# Side-chain recognition between a nanobody and a putative glutathione S-transferase

The target, a putative glutathione S-transferase: MVSRGAERLLRAPGRSGTQAGTTTDEEGAVQIWGRGNSTNVRKVLWCAAELGLAYEHVNAGGAFGLVNEPAYRAMNPNGLVPCLKDGDLVLWESNVIVRYLARQYGQEPFAPKDAKAWAGADKWMDWASLSFGAPFRDVFWNLVRLPPEQRNMAEVARGTEQCARLMTLADAALAETPYLSGRDLGIGDIPLGCIAYGWFSMPIERPELPHLAAWYARLTERPAFQSAVMTPLT

The starting nanobody, numbered sequentially rather than by an antibody scheme: EVQLVESGGGLVQPGRSLTLSCAASGFDLSTYGVGWYRQAPGKQRELVAAIEGGDTYYADSVKGRFTISRDNAKNSIYLQMNSLRPEDTALYYCAAVHPDENEPMYWGQGTQVTVSS

This is the structural model for those sequences.
């Protein structure tokens, strides 16, 4: 059953019903596992949608389960989402998956060929993920996951202040270029864009950051961002 | 006190419909993912339908026949079961999964559905 569950997991329901308007042969398509309300899953789905990539989205984690089954743990030993399969490649870590998709399926300007241009965009990916981790989670957990009477508003205040300092750094960069990646949307915008959806959607006091706000407004106009990122915060 | 309470089970003929309800008390169900599981005699418990955020899941055996829905105002979820078959006979459980967990934290006691001529 467990080893058969691995094969069933790879063919799990939701593949044709949850993809961004594409339906392909399951065995030939890129497969992406993860509940759509995960910030890390949003990164991968948004990237795939920007690339026009045919993929099968399989709900996993949270109420959808699967991530503790041996078949899933054989793909991602951490039991976390997202996970990607592309032919014989199985890959985890959301930023690594974004880089892989961009390298394998992307074109300039989204995926720069020049190493210096790539590095200039790429640094924003790790910066967003590593810097916002705990402070963003503290705000999100309290305001989205907890009912009002259980919220720790001191944590919210501290997390908001920490996030505001980081967003101020991003705003300064966005005064120089319309995207973190430069003139055009690129890999460097993906992680912060997913965080920014939460930042602008949650009931927090935000400093006035006009370049960040303009950047976010540009993202919200993109069909890929709307479909992959702008889903209910839960 | 934290509780999930299922209702709506019963004996029905093949081809008929039932609606199962699951009401939560002692916690806010809207902040949890929710699943309906079933366990037939001699079988392992299986996930039948789930809802989390804007996404739903259905097992292949029930897709197109069952619909999960959520009513946050009533702190409840529902399973609409149409075109019932004898193989749908099982004890049906509601379960709530905290978003940072990948396994149910709270279970109801179950409601029996029996589909028989």
């Amino acid at each position: 059953m467990v080893s058969r569950g691995a094969e069933r997991l790879l063919r799990a329901p939701g593949r044709s019903g949850t993809q961004a308007g594409t339906t392909t042969d399951e065995e030939g398509a890129v497969q992406i596992w993860g509940r759509g309300n995960s910030t890390n899953v949003r990164k991968v789905l948004w990237c795939a949608a920007e690339l026009g990539l045919a993929y099968e989205h399989v709900n996993a984690g949270g109420a959808f389960g699967l991530v503790n089954e041996p078949a899933y743990r054989a793909m991602n030993p951490n039991g976390l989402v997202p996970c990607l399969k592309d032919g014989d490649l199985v890959l985890w870590e959301s930023n690594v998956i974004v880089r892989y998709l961009a390298r394998q399926y992307g074109q300039e300007p989204f995926a720069p060929k020049d190493a210096k241009a790539w590095a200039g965009a790429d640094k924003w990916m790790d910066w967003a993920s590593l810097s916002f981790g705990a402070p963003f989670r503290d705000v999100f957990w309290n305001l989205v996951r907890l009912p009002p009477e259980q919220r720790n508003m001191a944590e919210v205040a501290r997390g908001t202040e920490q996030c505001a300092r980081l967003m101020t750094l991003a705003d300064a960069a966005l005064a120089e270029t319309p995207y973190l990646s430069g003139r055009d949307l690129g890999i460097g915008d993906i992680p912060l864009g997913c965080i920014a959806y939460g930042w602008f959607s949650m009931p927090i006091e935000r400093p006035e950051l006009p370049h960040l706000a303009a950047w976010y407004a540009r993202l919200t106009e993109r069909p890929a961002f709307q479909s992959a990122v702008m889903t209910p915060l839960t | 006190e934290v509780q999930l309470v299922e209702s709506g089970g019963g004996l029905v003929q093949p081809g008929r419909s039932l609606t199962l309800s699951c009401a939560a008390s002692g916690f806010d169900l809207s902040t949890y993912g929710v699943g309906w599981y079933r366990q037939a005699p001699g079988k392992q418990r299986e996930l039948v339908a789930a809802i989390e955020g804007g996404d739903t899941y259905y097992a292949d055996s029930v897709k197109g026949r069952f619909t999960i829905s959520r009513d946050n105002a009533k702190n409840s979820i529902y399973l609409q079961m149409n075109s019932l078959r004898p193989e749908d006979t099982a004890l049906y459980y509601c379960a709530a999964v905290h978003p940072d967990e990948n396994e149910p934290m709270y279970w109801g006691q179950g409601t029996q559905v029996t589909v028989s001529s």

All structures and all changes in binding described here came from computation, not from experiment.

## CDR loops and the target's Arg145 region

The mutant Asp55Asn+Pro99Met was predicted to impair binding severely. In the starting nanobody, Asp55 of CDR2 rested against target Asn59, and Pro99 of CDR3 against target Arg145. The mutant could not be placed reliably on the target, so its contacts were unknown. Losing the rigid proline may have loosened CDR3, but that effect could not be separated from the loss of charge at position 55.

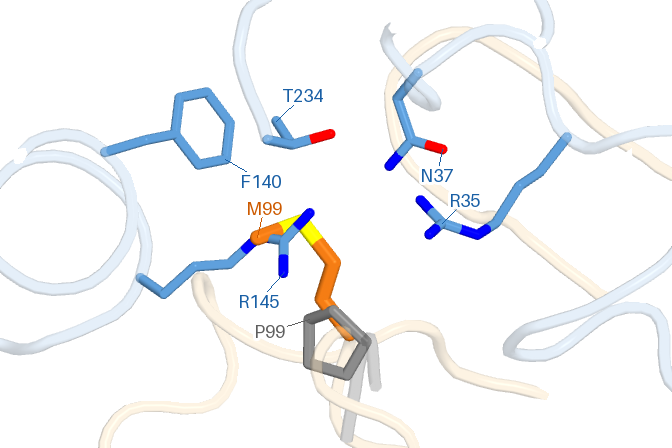
Pro99Met overlaid on the parent's pose near target Arg35, Phe140 and Arg145, with the old side chain gray, the new one orange and target residues blue. Throughout, dashed lines are the polar contacts of just the one model drawn; a bond that most other predictions lack is treated as absent in the text.

With Thr31Tyr, in CDR1, computed binding went up sharply. Threonine had only grazed target Val144 and Arg145, whereas tyrosine lay against both and reached Leu146 and Pro147, where a target helix gives way to a loop. The broad aromatic ring probably covered this largely nonpolar patch as a short side chain could not. The nanobody's His98 also gained a hydrogen bond to the backbone of target Arg145. This mutant became the parent.

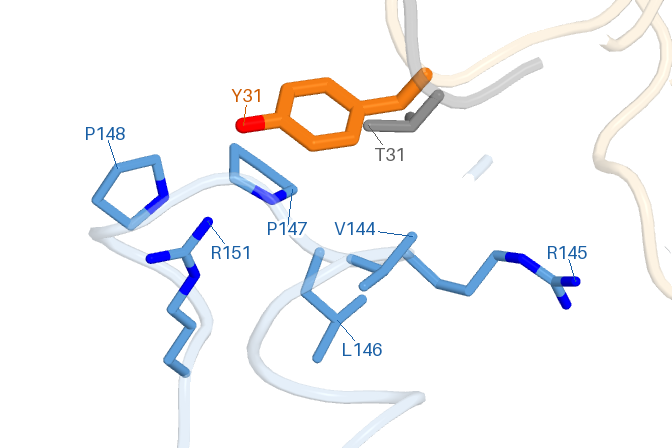
Thr31Tyr beside target Val144, Arg145, Leu146 and Pro147.

Computed binding fell steeply for Tyr31Ser+Gly53Ala. Serine kept only a faint touch on target Val144 and Arg145. In CDR2, Ala53 pressed on target Asn37, which glycine had hardly reached. In CDR3, Pro99 gained contact with target Arg35, while Asn102 lost its hydrogen bond to the backbone of target Gly62. Removal of the ring was a likely cause, although the added methyl group at position 53 may have contributed.

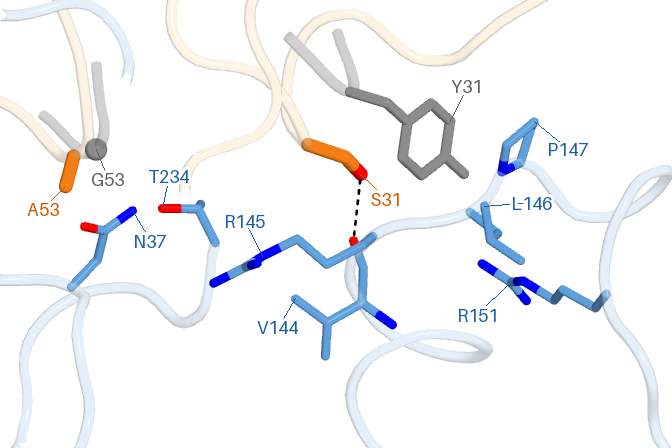
Tyr31Ser+Gly53Ala with target Asn37, Val144, Arg145, Leu146 and Pro147.

## The target's Ala63 loop and neighboring surfaces

Gly33Tyr+Thr56Leu was predicted to weaken binding greatly. In the parent, Gly33 of CDR1 just brushed target Ala63, and Thr56 of CDR2 sat loosely by target Asn59 and Phe64. No dependable model of the mutant complex emerged. Sparse contact need not mean spare room, and tyrosine may have crowded the target loop, though leucine could also have been responsible.

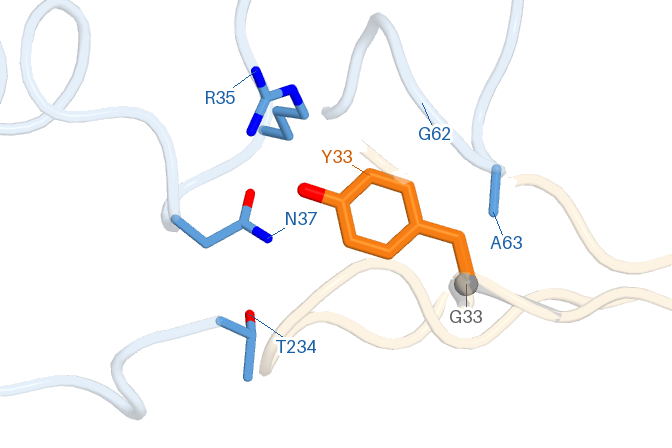
Gly33Tyr superimposed on the parent's pose near target Arg35, Asn37, Gly62 and Ala63.

For Ala50Val+Glu103Pro, computed binding went down by a wide margin. Valine in CDR2 met the same target residues as alanine had, Ala63 and Phe64, so its extra bulk brought no new partner. Proline in CDR3 gave up the hydrogen bond from Glu103 to target Asn68, and the neighboring Asn102 lost its bond to target Gly62. Proline's restricted backbone may have distorted this part of CDR3, but neither mutation was tested alone.

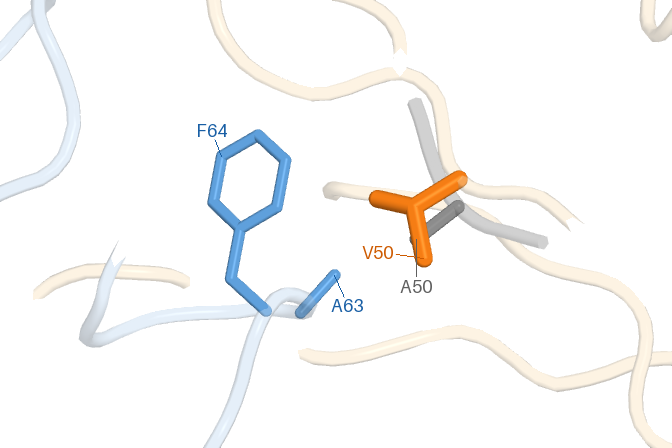
Ala50Val next to target Ala63 and Phe64.

The CDR3 mutant His98Glu+Asp100Leu brought a large drop in predicted binding. His98 had leaned on target Trp141 and Arg145 and bonded to the latter's backbone, whereas glutamate made no lasting contact. Leu100 still touched target Trp141 but could not form aspartate's salt bridge with Arg145. New contacts from nanobody Tyr31 to target Pro148, and from nanobody Glu52 to target Arg35, apparently did not offset losing both polar links to Arg145.

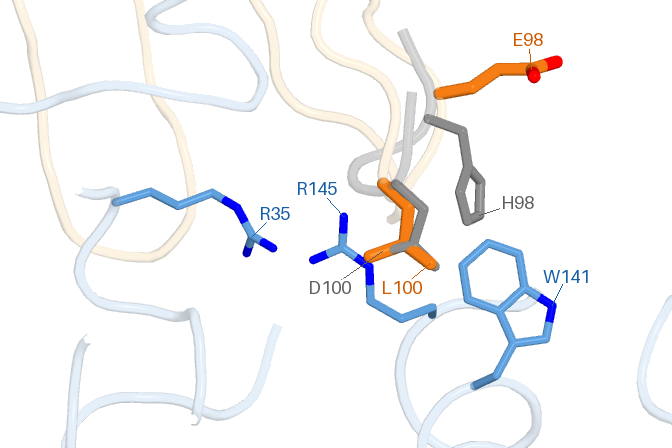
His98Glu+Asp100Leu with target Arg35, Trp141 and Arg145.

Gly33Lys+Gly54Leu also lowered computed binding greatly. The parent's glycines, in CDR1 and CDR2, had skimmed target Ala63 and Pro232, respectively. The mutant's position on the target was too uncertain to interpret. Both mutants that enlarged residue 33 thus fared badly, which suggested a need for glycine's small size or backbone freedom, although each carried a second mutation.

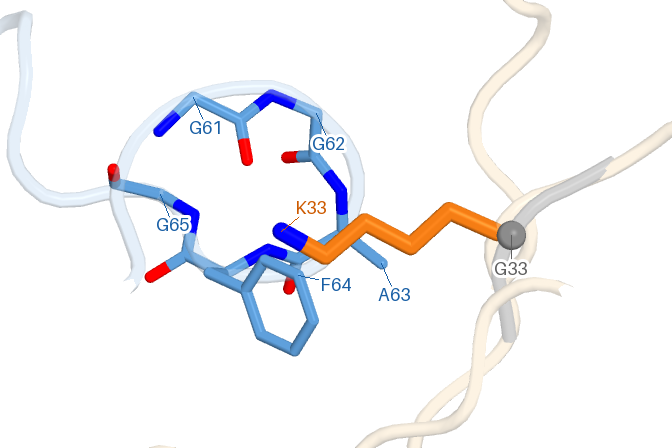
Gly33Lys laid over the parent's pose beside the target loop from Gly61 to Gly65.

On its own, Glu52Trp in CDR2 was predicted to impair binding strongly. Glutamate had formed hydrogen bonds with target Asn37 and the backbone of Ala63, and had touched Phe64. Tryptophan spread across target Arg35, Asn37, Gly62, Ala63 and Phe64 but made neither bond, and nanobody His98 lost its bond to target Arg145. This site seemed to need a well-placed hydrogen-bond acceptor more than a broad surface.

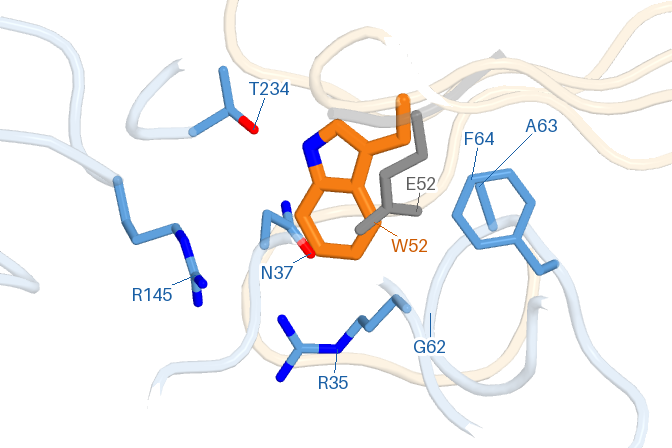
Glu52Trp among target Arg35, Asn37, Gly62, Ala63 and Phe64.

## The edges of the interface

Gly54Ser left computed binding essentially unchanged, and it was not carried forward. Like glycine, serine made only glancing contact with target Pro232, and it added a similar touch on Thr231. A small polar group appeared to fit at this CDR2 position without finding a useful partner.

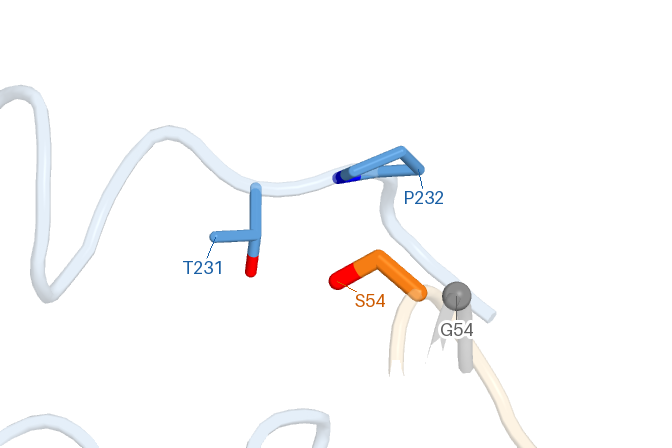
Gly54Ser near target Thr231 and Pro232.

Tyr31Asp sent computed binding far down. It removed the ring that had covered the target from Val144 to Pro147, and no trustworthy bound arrangement was found. A short, charged side chain would be expected to cover little of that patch and to be costly to bury, even near target Arg145. Together with threonine and serine, aspartate pointed to the value of a large hydrophobic surface here.

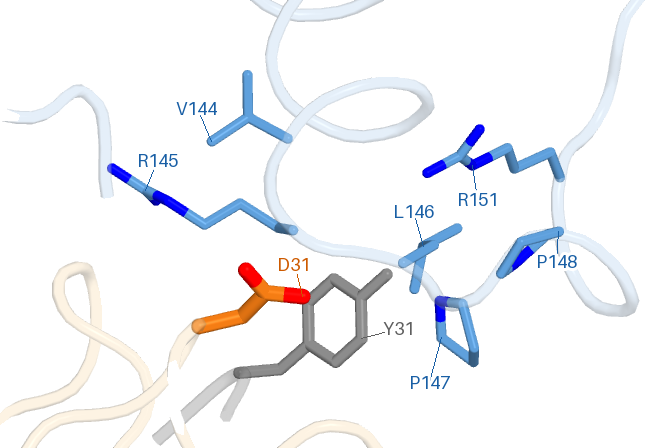
Tyr31Asp with target Val144, Arg145, Leu146 and Pro147.

Tyr57Gly+Glu103Thr was predicted to improve binding, and it became the parent. Tyr57 of CDR2 had rested on target Phe64, and Glu103 of CDR3 had bonded to target Asn68, while their replacements scarcely reached those partners. The contacts therefore did not explain the gain, and neither mutation could be credited individually.

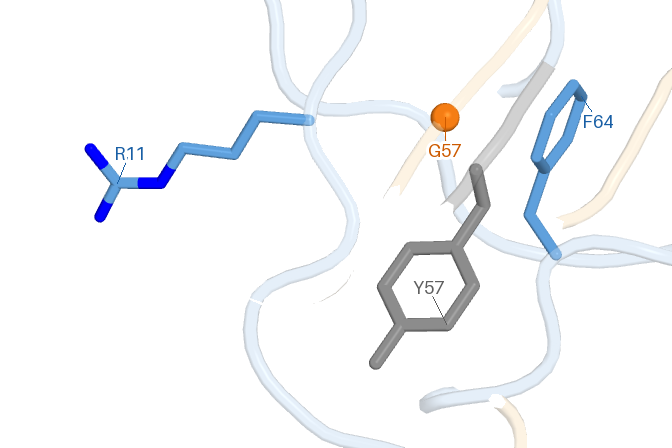
Tyr57Gly with target Arg11 and Phe64.

When Gly57Arg was made in this parent, computed binding stayed about level. Arginine lay against target Asn59, Phe64 and Leu66 and formed a hydrogen bond to the Phe64 backbone, and the nanobody shifted on the target. The cost of ordering a long, charged side chain may have cancelled the benefit of these contacts. Glycine was kept.

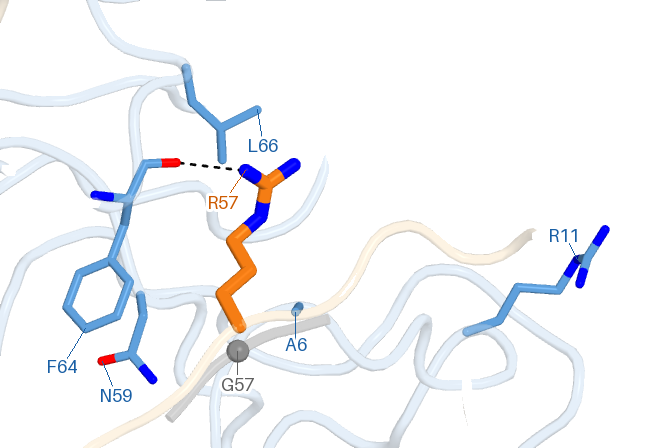
Gly57Arg beside target Asn59, Phe64 and Leu66.

## CDR3 at target Trp141 and Arg145

Computed binding went up with His98Glu+Met105Lys, and both CDR3 mutations were carried forward. Glu98 again gave up histidine's contacts with target Trp141 and Arg145, and residue 105 had no stable contact before or after. Elsewhere, nanobody Pro99 settled against target Trp141, and nanobody Glu52 exchanged its packing against target Asn37 for Arg35 and Gly62. The benefit may thus have been indirect, through a change in loop shape. Because His98Glu had also appeared in a much poorer mutant, its effect could not be judged apart from the accompanying residues.

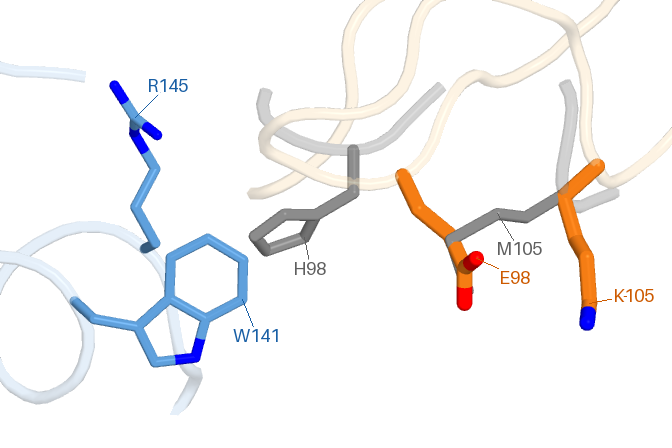
His98Glu+Met105Lys with target Trp141 and Arg145.

Asp100Gly+Thr103Glu made no appreciable difference to predicted binding, so the parent was retained. Glycine abandoned aspartate's salt bridges with target Arg35 and Arg145 and most of its contact with Trp141, while Glu103 regained the hydrogen bond to target Asn68. Nanobody Tyr31 traded contact with target Arg145 for Pro148. Either the losses and gains balanced, or the salt bridges contributed less than their appearance suggested.

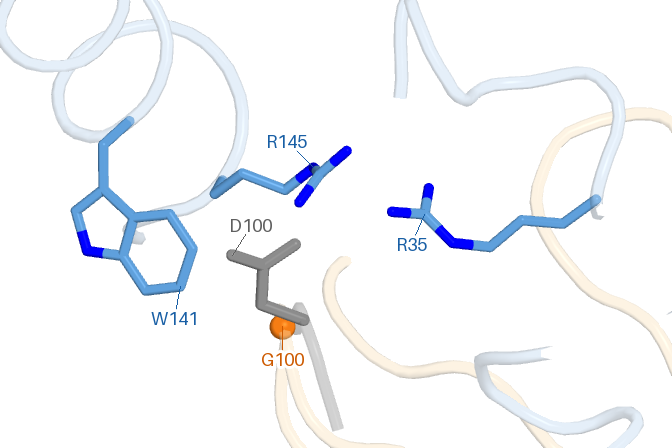
Asp100Gly near target Arg35, Trp141 and Arg145.

## The interface as a whole

The best design of the series was Thr31Tyr+Tyr57Gly+His98Glu+Glu103Thr+Met105Lys. Its computed binding was far above that of the starting nanobody, and its interface was modelled with confidence.

Its sequence: EVQLVESGGGLVQPGRSLTLSCAASGFDLSYYGVGWYRQAPGKQRELVAAIEGGDTGYADSVKGRFTISRDNAKNSIYLQMNSLRPEDTALYYCAAVEPDENTPKYWGQGTQVTVSS

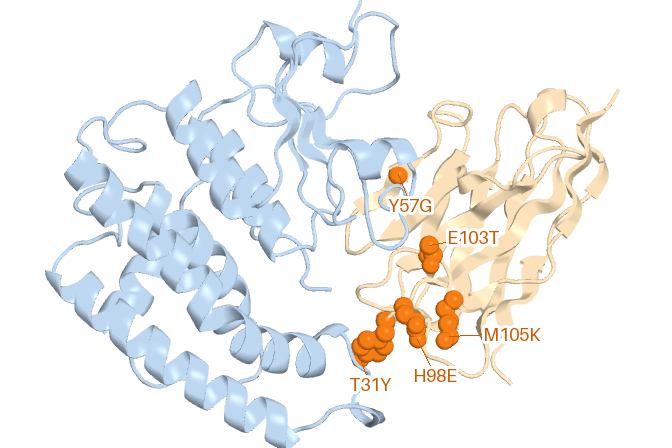
The whole final complex, with the target pale blue, the nanobody pale orange and the side chains that differ from the start as orange spheres.

The predictions most clearly favored a large aromatic side chain at nanobody position 31, against the target's Arg145 to Pro147 stretch, and glutamate at position 52, bonded to target Asn37 and the Ala63 backbone. Around these, the nanobody's nonpolar Leu47, Ala50 and Val97 cradled target Ala63 and Phe64, while its Asp55, Thr56 and Asn102 formed hydrogen bonds to target Gly36, Asn59 and Gly62, respectively. Nanobody Pro99 and Asp100 engaged target Trp141 and Arg145, although the aspartate was dispensable in one pairing. Glycine at 57 with threonine at 103, and glutamate at 98 with lysine at 105, were favored as pairs.

The predictions disfavored short polar or acidic residues at position 31 and tryptophan at 52. Less certainly, since the evidence came from double mutants, they also disfavored bulk at 33, replacement of Pro99, leucine at 100 and proline at 103. Overall, they favored side chains that matched the local chemistry of the target over those that simply touched more of it.